Researcher: The target is a bacterial acyltransferase, possibly just one domain of it: MILTGYHEYDGIYGEDRLKSTPSAPVVIKDGVWIASRAVILPGITIGKNSVVGAGSVVTNDVPDNTLVAGNPAKQLRKI

The starting binder is a nanobody, numbered sequentially rather than by an antibody scheme: QVQLVESGGGLVQSGDSLRLSCTASGRITDNYMLGWYRQAPGKRRELVADILNPSKINYADSVKGRFTISRDNTKDTVYLQMNSLKPEDTAVYYCNALDLERVEEYWGKGTQVTVSS

Predicted structure:
């Protein structure tokens, strides 16, 4: 799942006070591998050749050649 | 919990080949990054090679072209084929498995590789 706008909740907050929710693109560079059920938050860049583990929630940019996993995702090692 | 058991180490001559195997006690799925590390006396443990899948394989510069990592998930095993061995390759070689879903890391006890000149 890749989120480029607001959260995927269906607007539980009542009236829509965020009519112009800012969007922030997700950039996934060449050679990236993203496992099942990973969540990438808006505005995140995932660097070249990086790996995102299953069920991870990526809340910060991922440098090139970096393995991240967990919720929140942490940098586990260089690859 | 996964236990890792290395085999295939030993004493060989410069230029020889060895094949290391590491078998896991539990299931190794596609969500595991598998690897080989080594530690020579007085040095830090260093990555030799790791593999997630055939398109995600890394080697240390010092072993590129000589060593080949592979995995067989049906046997829960990772291999390291070591060709053209040099005395500088002398070290204890450790198997590593990283469960990318649970964020759990496992290490084997290591197997000694000694390359005489």
């Amino acid at each position: 799942m890749i989120l480029t706008g607001y959260h995927e909740y269906d607007g539980i907050y009542g009236e829509d006070r965020l009519k112009s929710t800012p969007s922030a693109p997700v950039v996934i560079k060449d050679g990236v591998w993203i496992a099942s059920r990973a969540v990438i938050l808006p505005g995140i860049t995932i660097g070249k050749n990086s790996v995102v583990g299953a069920g991870s929630v990526v809340t910060n940019d991922v440098p090139d050649n970096t393995l991240v996993a967990g919720n929140p995702a942490k940098q586990l090692r260089k690859i | 919990q996964v236990q890792l058991v290395e085999s295939g180490g030993g004493l060989v001559q410069s230029g020889d080949s060895l094949r290391l195997s590491c078998t896991a006690s539990g299931r190794i799925t596609d969500n595991y990054m598998l690897g080989w590390y080594r530690q020579a006396p007085g040095k830090r443990r260093e990555l030799v090679a790791d593999i997630l899948n055939p398109s995600k394989i890394n080697y240390a510069d010092s072993v590129k072209g000589r060593f080949t990592i592979s995995r067989d998930n049906t046997k829960d095993t990772v291999y390291l084929q070591m060709n053209s061995l040099k005395p500088e390759d002398t070290a204890v070689y450790y198997c590593n498995a990283l469960d990318l879903e649970r964020v759990e890391e496992y290490w084997g006890k290591g197997t000694q590789v000694t390359v005489s000149s």

Where do they meet?

Modeller: The target offers a largely nonpolar patch, with W33, V51 and A54 in loops and L67, A69 and L76 in strands, alongside the charged R77. The binder's CDR3 covers the strand residues, while its CDR2 lies against W33 and V51. All structures and outcomes here are model predictions, so experiments might show different binding effects. Each variant is compared with the baseline, the best design so far.

Researcher: What do N96F and L100I do together in CDR3?

Modeller: Their predicted effect is strongly negative. In the baseline, N96 hydrogen-bonds to the target's R77 and L100 rests against its L67. Phenylalanine cannot make that bond, and isoleucine branches closer to the backbone. The variant has no reliable docking, and either mutation could be responsible.

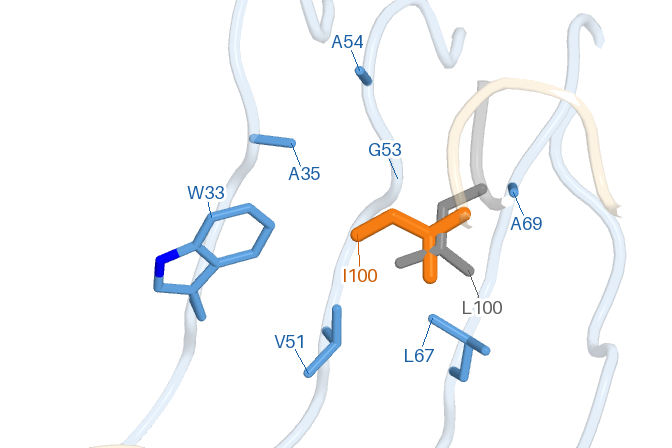
L100I near the target's W33, A54 and L67, with the old side chain gray, the new one orange and target residues blue. Only one of the repeated predictions is pictured each time, with dashes for its possible hydrogen bonds; the description keeps to bonds found in a majority of the models.

Researcher: And L98Y with E105W, also in CDR3?

Modeller: The predicted effect is again strongly negative, leaving the binder's placement uncertain. L98 lies against the target's L67 and R77, and E105 forms a salt bridge with R77. The pair removes a complementary charge and adds large rings that may crowd the site.

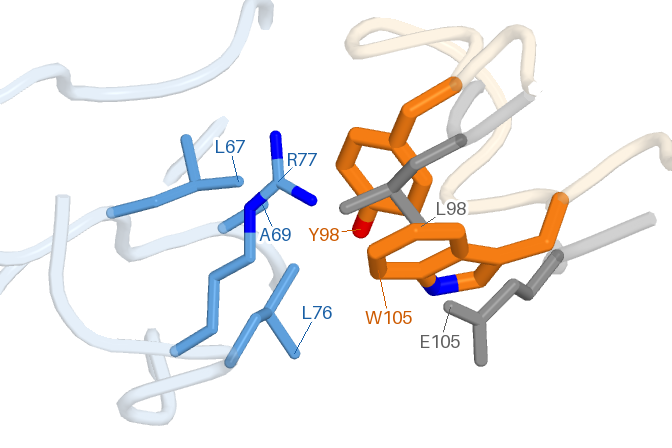
L98Y and E105W beside the target's L67, L76 and R77.

Researcher: How about N53I in CDR2 with L98V?

Modeller: That pair has a negative predicted effect. N53 only grazes the target's W33, while valine at 98 may be too short to reach L67 and R77 as leucine does. With no dependable pose and two mutations, the cause stays open.

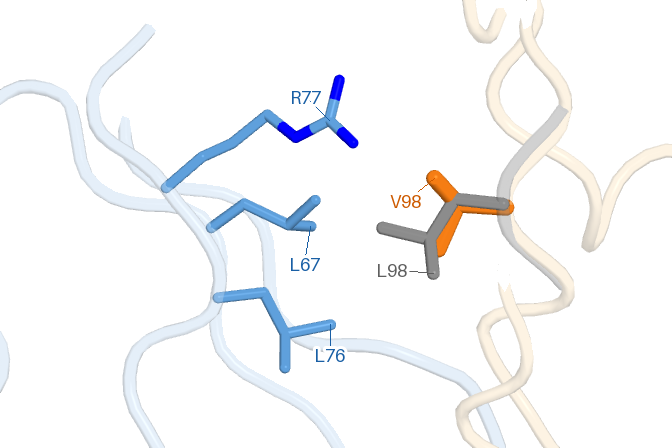
L98V with the target's L67, L76 and R77.

Researcher: What happens with K56S alone, in CDR2?

Modeller: A large negative effect is predicted. K56 stretches along the target's W33 and V51 and hydrogen-bonds to the backbone of G31 and N49. Serine is far shorter, and the variant finds no convincing fit, suggesting that this baseline relies on the lysine as an anchor.

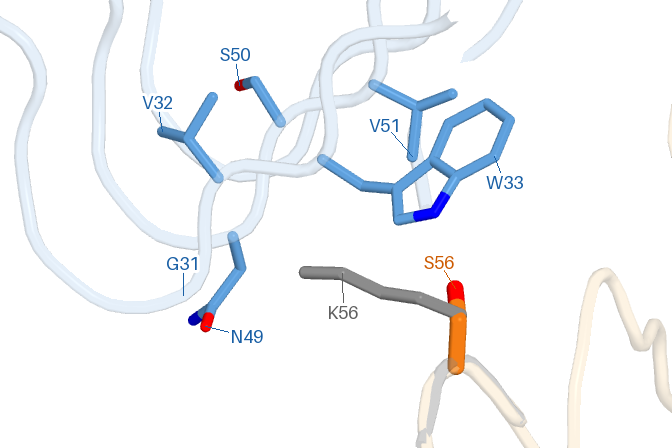
K56S laid onto the earlier design's pose, near the target's G31, W33, N49 and V51.

Researcher: What about N58T in CDR2 with L100A?

Modeller: Negative is the prediction here. N58 just brushes the target's I79, whereas L100 offers L67 a nonpolar surface that alanine largely lacks. That loss is a plausible cause, but the mutations come together and the resulting pose is unreliable.

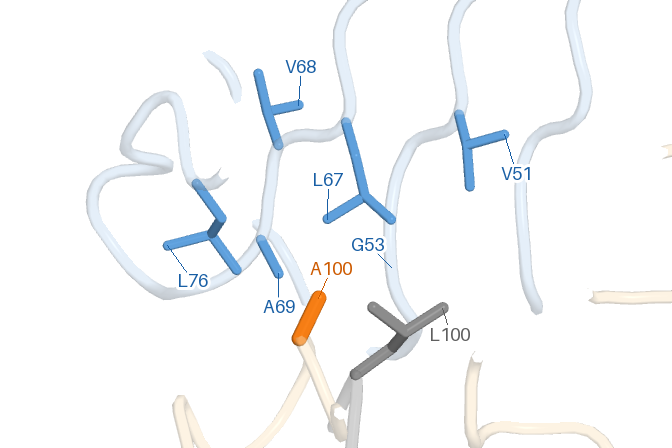
L100A laid onto the earlier design's pose, near the target's G53, L67 and A69.

Researcher: And L98N by itself?

Modeller: Its predicted effect is negative, and the binder no longer settles clearly. Asparagine is near leucine in size but polar, so it probably makes a poorer partner for the target's L67 and the hydrocarbon stem of R77.

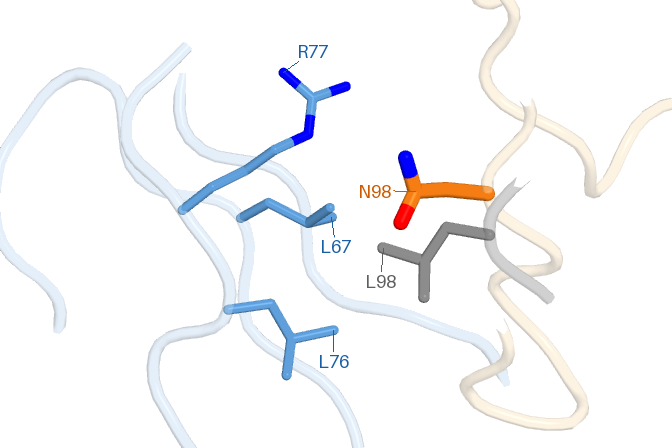
L98N next to the target's L67, L76 and R77.

Researcher: How does E101D fare in CDR3?

Modeller: The effect comes out negative in the prediction. E101 makes a salt bridge with the target's R37 and sits against A54. D101 loses the bridge and only skims A54. The charge is unchanged, so being one carbon shorter seems to be what costs it.

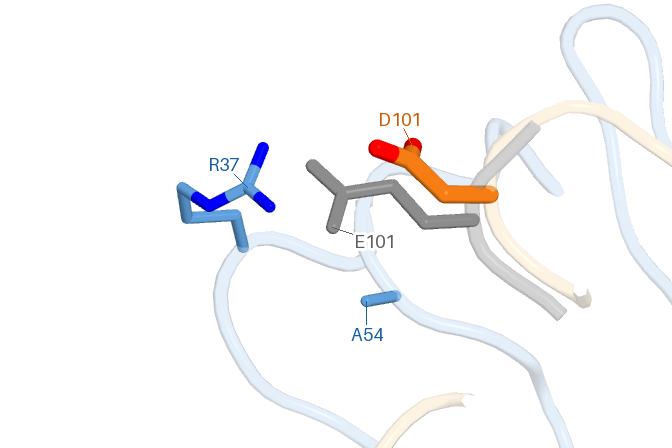
E101D with the target's R37 and A54.

Researcher: What does L100D do?

Modeller: It has a strongly negative predicted effect, with no trustworthy pose. A carboxylate replaces the leucine that touches the target's L67. Shielding a charge from water is costly without a partner, which may explain the result on this nonpolar patch.

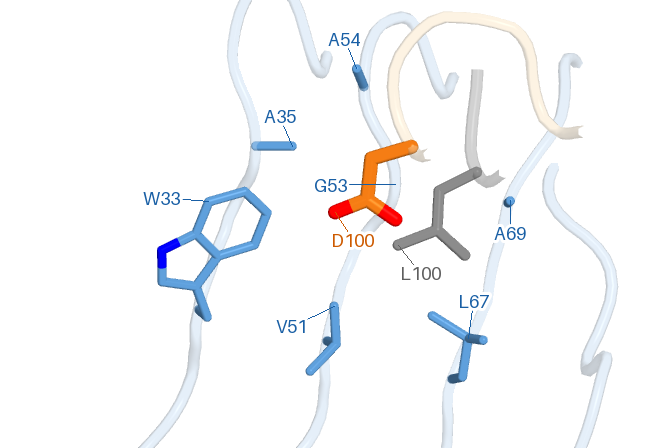
L100D among the target's W33, V51, A54 and L67.

Researcher: And D50Y in CDR2 with E105Q?

Modeller: Together their predicted effect is sharply negative. D50 has only slight contact with the target's I79, and tyrosine adds considerable bulk there. Glutamine keeps the length of E105 but lacks the charge for its salt bridge to R77. Either could account for the uncertain docking.

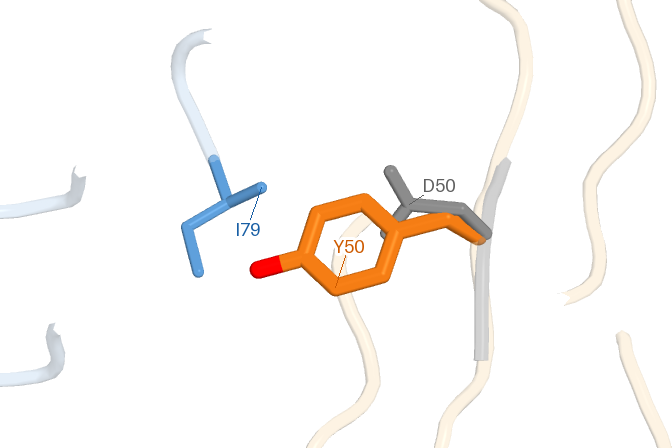
D50Y laid onto the earlier design's pose, beside the target's I79.

Researcher: What about L98G?

Modeller: The predicted effect is negative and large, and no clear binding position emerges. Glycine removes the side chain that meets the target's L67 and R77, and may loosen CDR3 too. Taken with L98N, this suggests that position 98 needs nonpolar bulk.

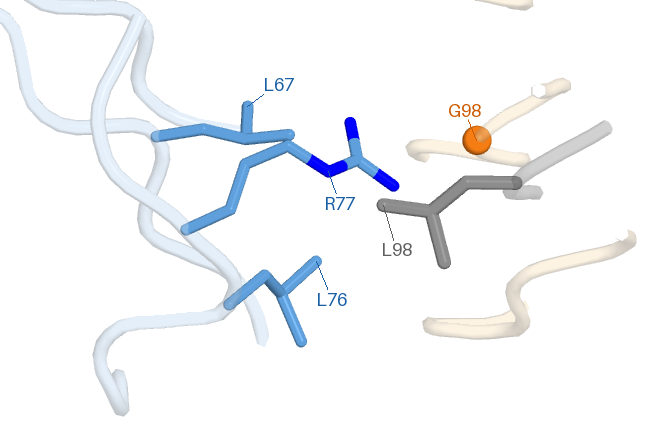
L98G near the target's L67, L76 and R77.

Researcher: How does N58Q do in CDR2?

Modeller: Its predicted effect is positive. Where N58 hardly reaches the target's I79, Q58 rests against it. The extra carbon apparently closes a gap while keeping the polar amide. N58Q becomes part of the baseline.

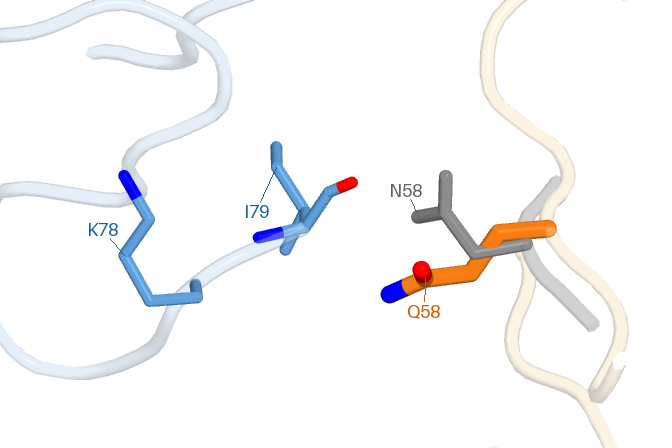
N58Q beside the target's K78 and I79.

Researcher: What about L52K in CDR2 together with L100T?

Modeller: The pair has a positive predicted effect, and the pose shifts. L52 lies against the target's W33 and V51; K52 keeps the W33 contact and adds a hydrogen bond to the backbone of N49. Position 100 leaves the target's G53 and L67, with T100 meeting W33 and forming a backbone-to-backbone hydrogen bond with A54.

Elsewhere, the binder's M33 gains contact with W33 and V51, and its framework L47 with I79. K56 loses its bonds to G31 and N49 and its contact with V51, so K52 seems to inherit the anchoring role. Neither mutation can be credited alone, and both enter the baseline.

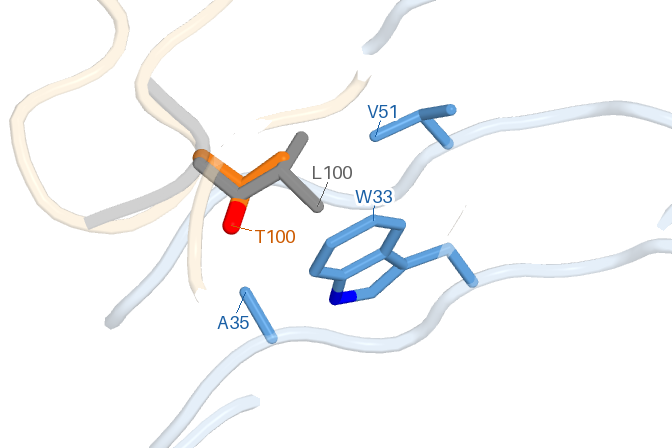
L100T near the target's W33, A35 and V51, with the old binder laid onto the new pose.

Researcher: And N31T in CDR1?

Modeller: The predicted effect is essentially neutral. Asparagine and threonine both just graze the target's W33, so the swap seems to matter little. The baseline keeps N31.

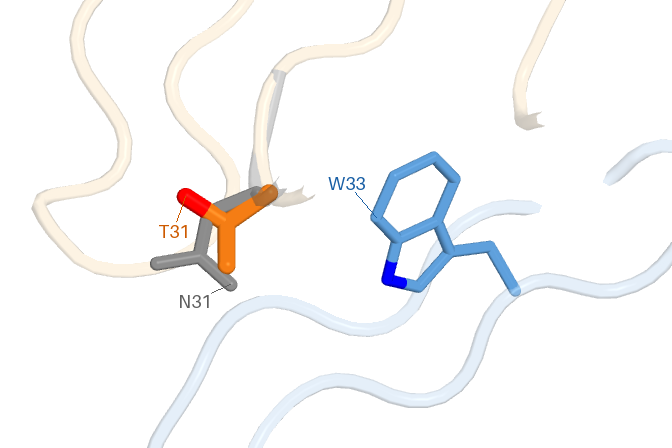
N31T next to the target's W33.

Researcher: What do M33V in CDR1 and N96E in CDR3 do?

Modeller: They bring a large negative predicted effect and no credible docking. The binder's M33 now spans the target's W33, V51 and I79, which the shorter valine may not manage. N96 is only at the fringe of R77. Glutamate might attract that arginine, but its own effect cannot be separated here.

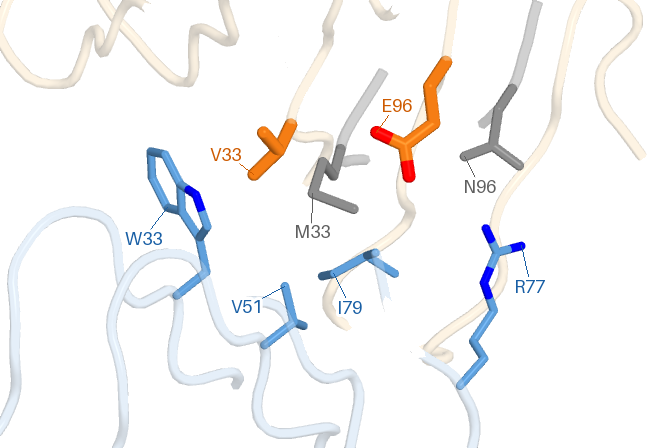
M33V and N96E with the target's W33, V51, R77 and I79.

Researcher: How about V103E with E105A in CDR3?

Modeller: For this variant the predicted effect is strongly negative. V103 nestles against the target's G53 and A69, which offer no countercharge for glutamate. Alanine gives up the packing and salt bridge between E105 and R77. Both are plausible reasons that the pose becomes doubtful.

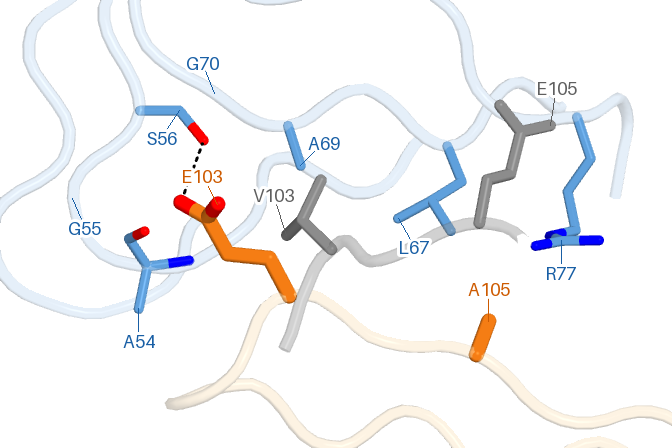
V103E and E105A near the target's A54, L67, A69 and R77.

Researcher: And T100Y?

Modeller: A strongly negative effect is predicted, with the binder's position unresolved. T100 fits against the target's W33 while its backbone bonds to A54. So close an approach probably leaves no room for a tyrosine ring.

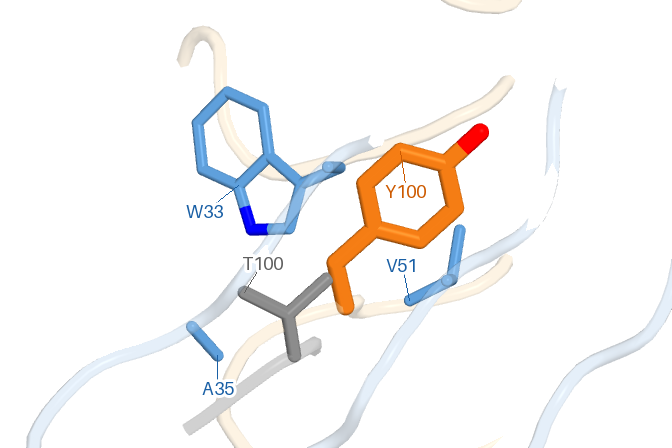
T100Y beside the target's W33, A35 and V51.

Researcher: What about K52R with T100S?

Modeller: The predicted effect is negative. R52 keeps the lysine's contacts with the target's W33 and N49, packs against N49 as well, and adds a bond to the backbone of G31. S100 retains the W33 contact and the A54 backbone bond. The contacts do not explain the decline, so an added hydrogen bond is no guarantee of a better design.

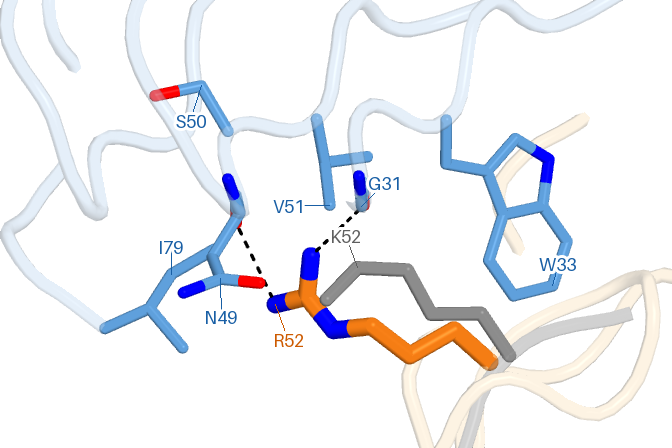
K52R with the target's G31, W33, N49 and V51.

Researcher: How do L98K and T100I fare?

Modeller: Their predicted effect is heavily negative, and the docking is unreliable. Lysine puts a positive charge where L98 meets the target's L67, not far from R77. Isoleucine swaps the hydroxyl of T100 for a larger nonpolar group, possibly crowding its approach to W33 and A54. Either may contribute.

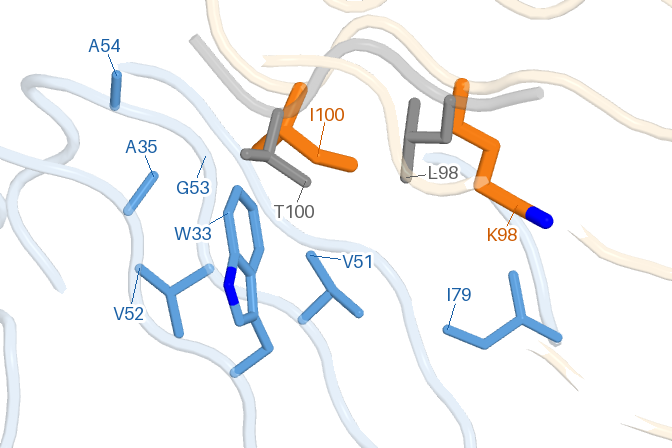
T100I and L98K with the target's W33, V51, G53 and A54.

Researcher: And K56S with E105D?

Modeller: Here the predicted effect is positive. In this baseline K56 merely rests against the target's G31, and S56 keeps a faint contact. D105 preserves the salt bridge to R77, though not the glutamate's packing against it. The binder's N96 regains its hydrogen bond to R77, and in the framework W107 comes against R77 and Y37 against I79.

K56S alone is very costly in the starting design, but may be affordable now that K52 holds the N49 backbone. The shorter aspartate may let neighbors draw closer to R77, although neither mutation is isolated in this setting. Both are carried forward.

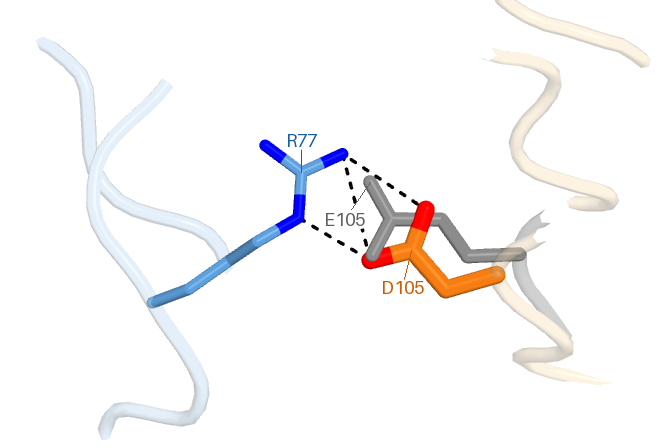
E105D beside the target's R77.

Researcher: Which design is best overall?

Modeller: The one carrying L52K, K56S, N58Q, L100T and E105D: QVQLVESGGGLVQSGDSLRLSCTASGRITDNYMLGWYRQAPGKRRELVADIKNPSSIQYADSVKGRFTISRDNTKDTVYLQMNSLKPEDTAVYYCNALDTERVEDYWGKGTQVTVSS

Its predicted gain over the start is large, and its interface is modelled with confidence. In that pose, Q58 hydrogen-bonds to the target's N49 and N65, and E101 to S36, so both have changed partners along the way.

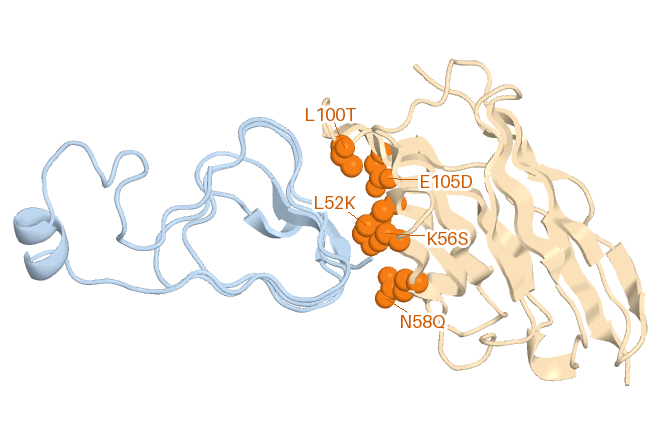
The whole final complex, with the target pale blue, the binder pale orange and the side chains that differ from the start as orange spheres.

Researcher: What does this target want from a binder?

Modeller: The predictions favor nonpolar side chains over its nonpolar patch: the binder's M33 across W33, V51 and I79, L98 against L67, and V103 against G53 and A69. Position 98 has the most direct support, since both asparagine and glycine do worse than leucine.

Around that patch, they favor a CDR2 lysine reaching the target's N49 backbone, from position 52 in the final pose, and an acid at 105 paired with R77, supported by the binder's Y37, N96 and W107. Glutamine is preferred to asparagine at 58 and, at least in the starting pose, glutamate to aspartate at 101. Alongside K52, a compact threonine suits position 100, where the backbone meets the target's A54.

The things to avoid are aspartate or a bulky ring at 100, a polar or missing side chain at 98, and removing the lysine anchor with nothing to replace it. Losing the charge at 105 also looks risky, though every variant that does so carries a second mutation.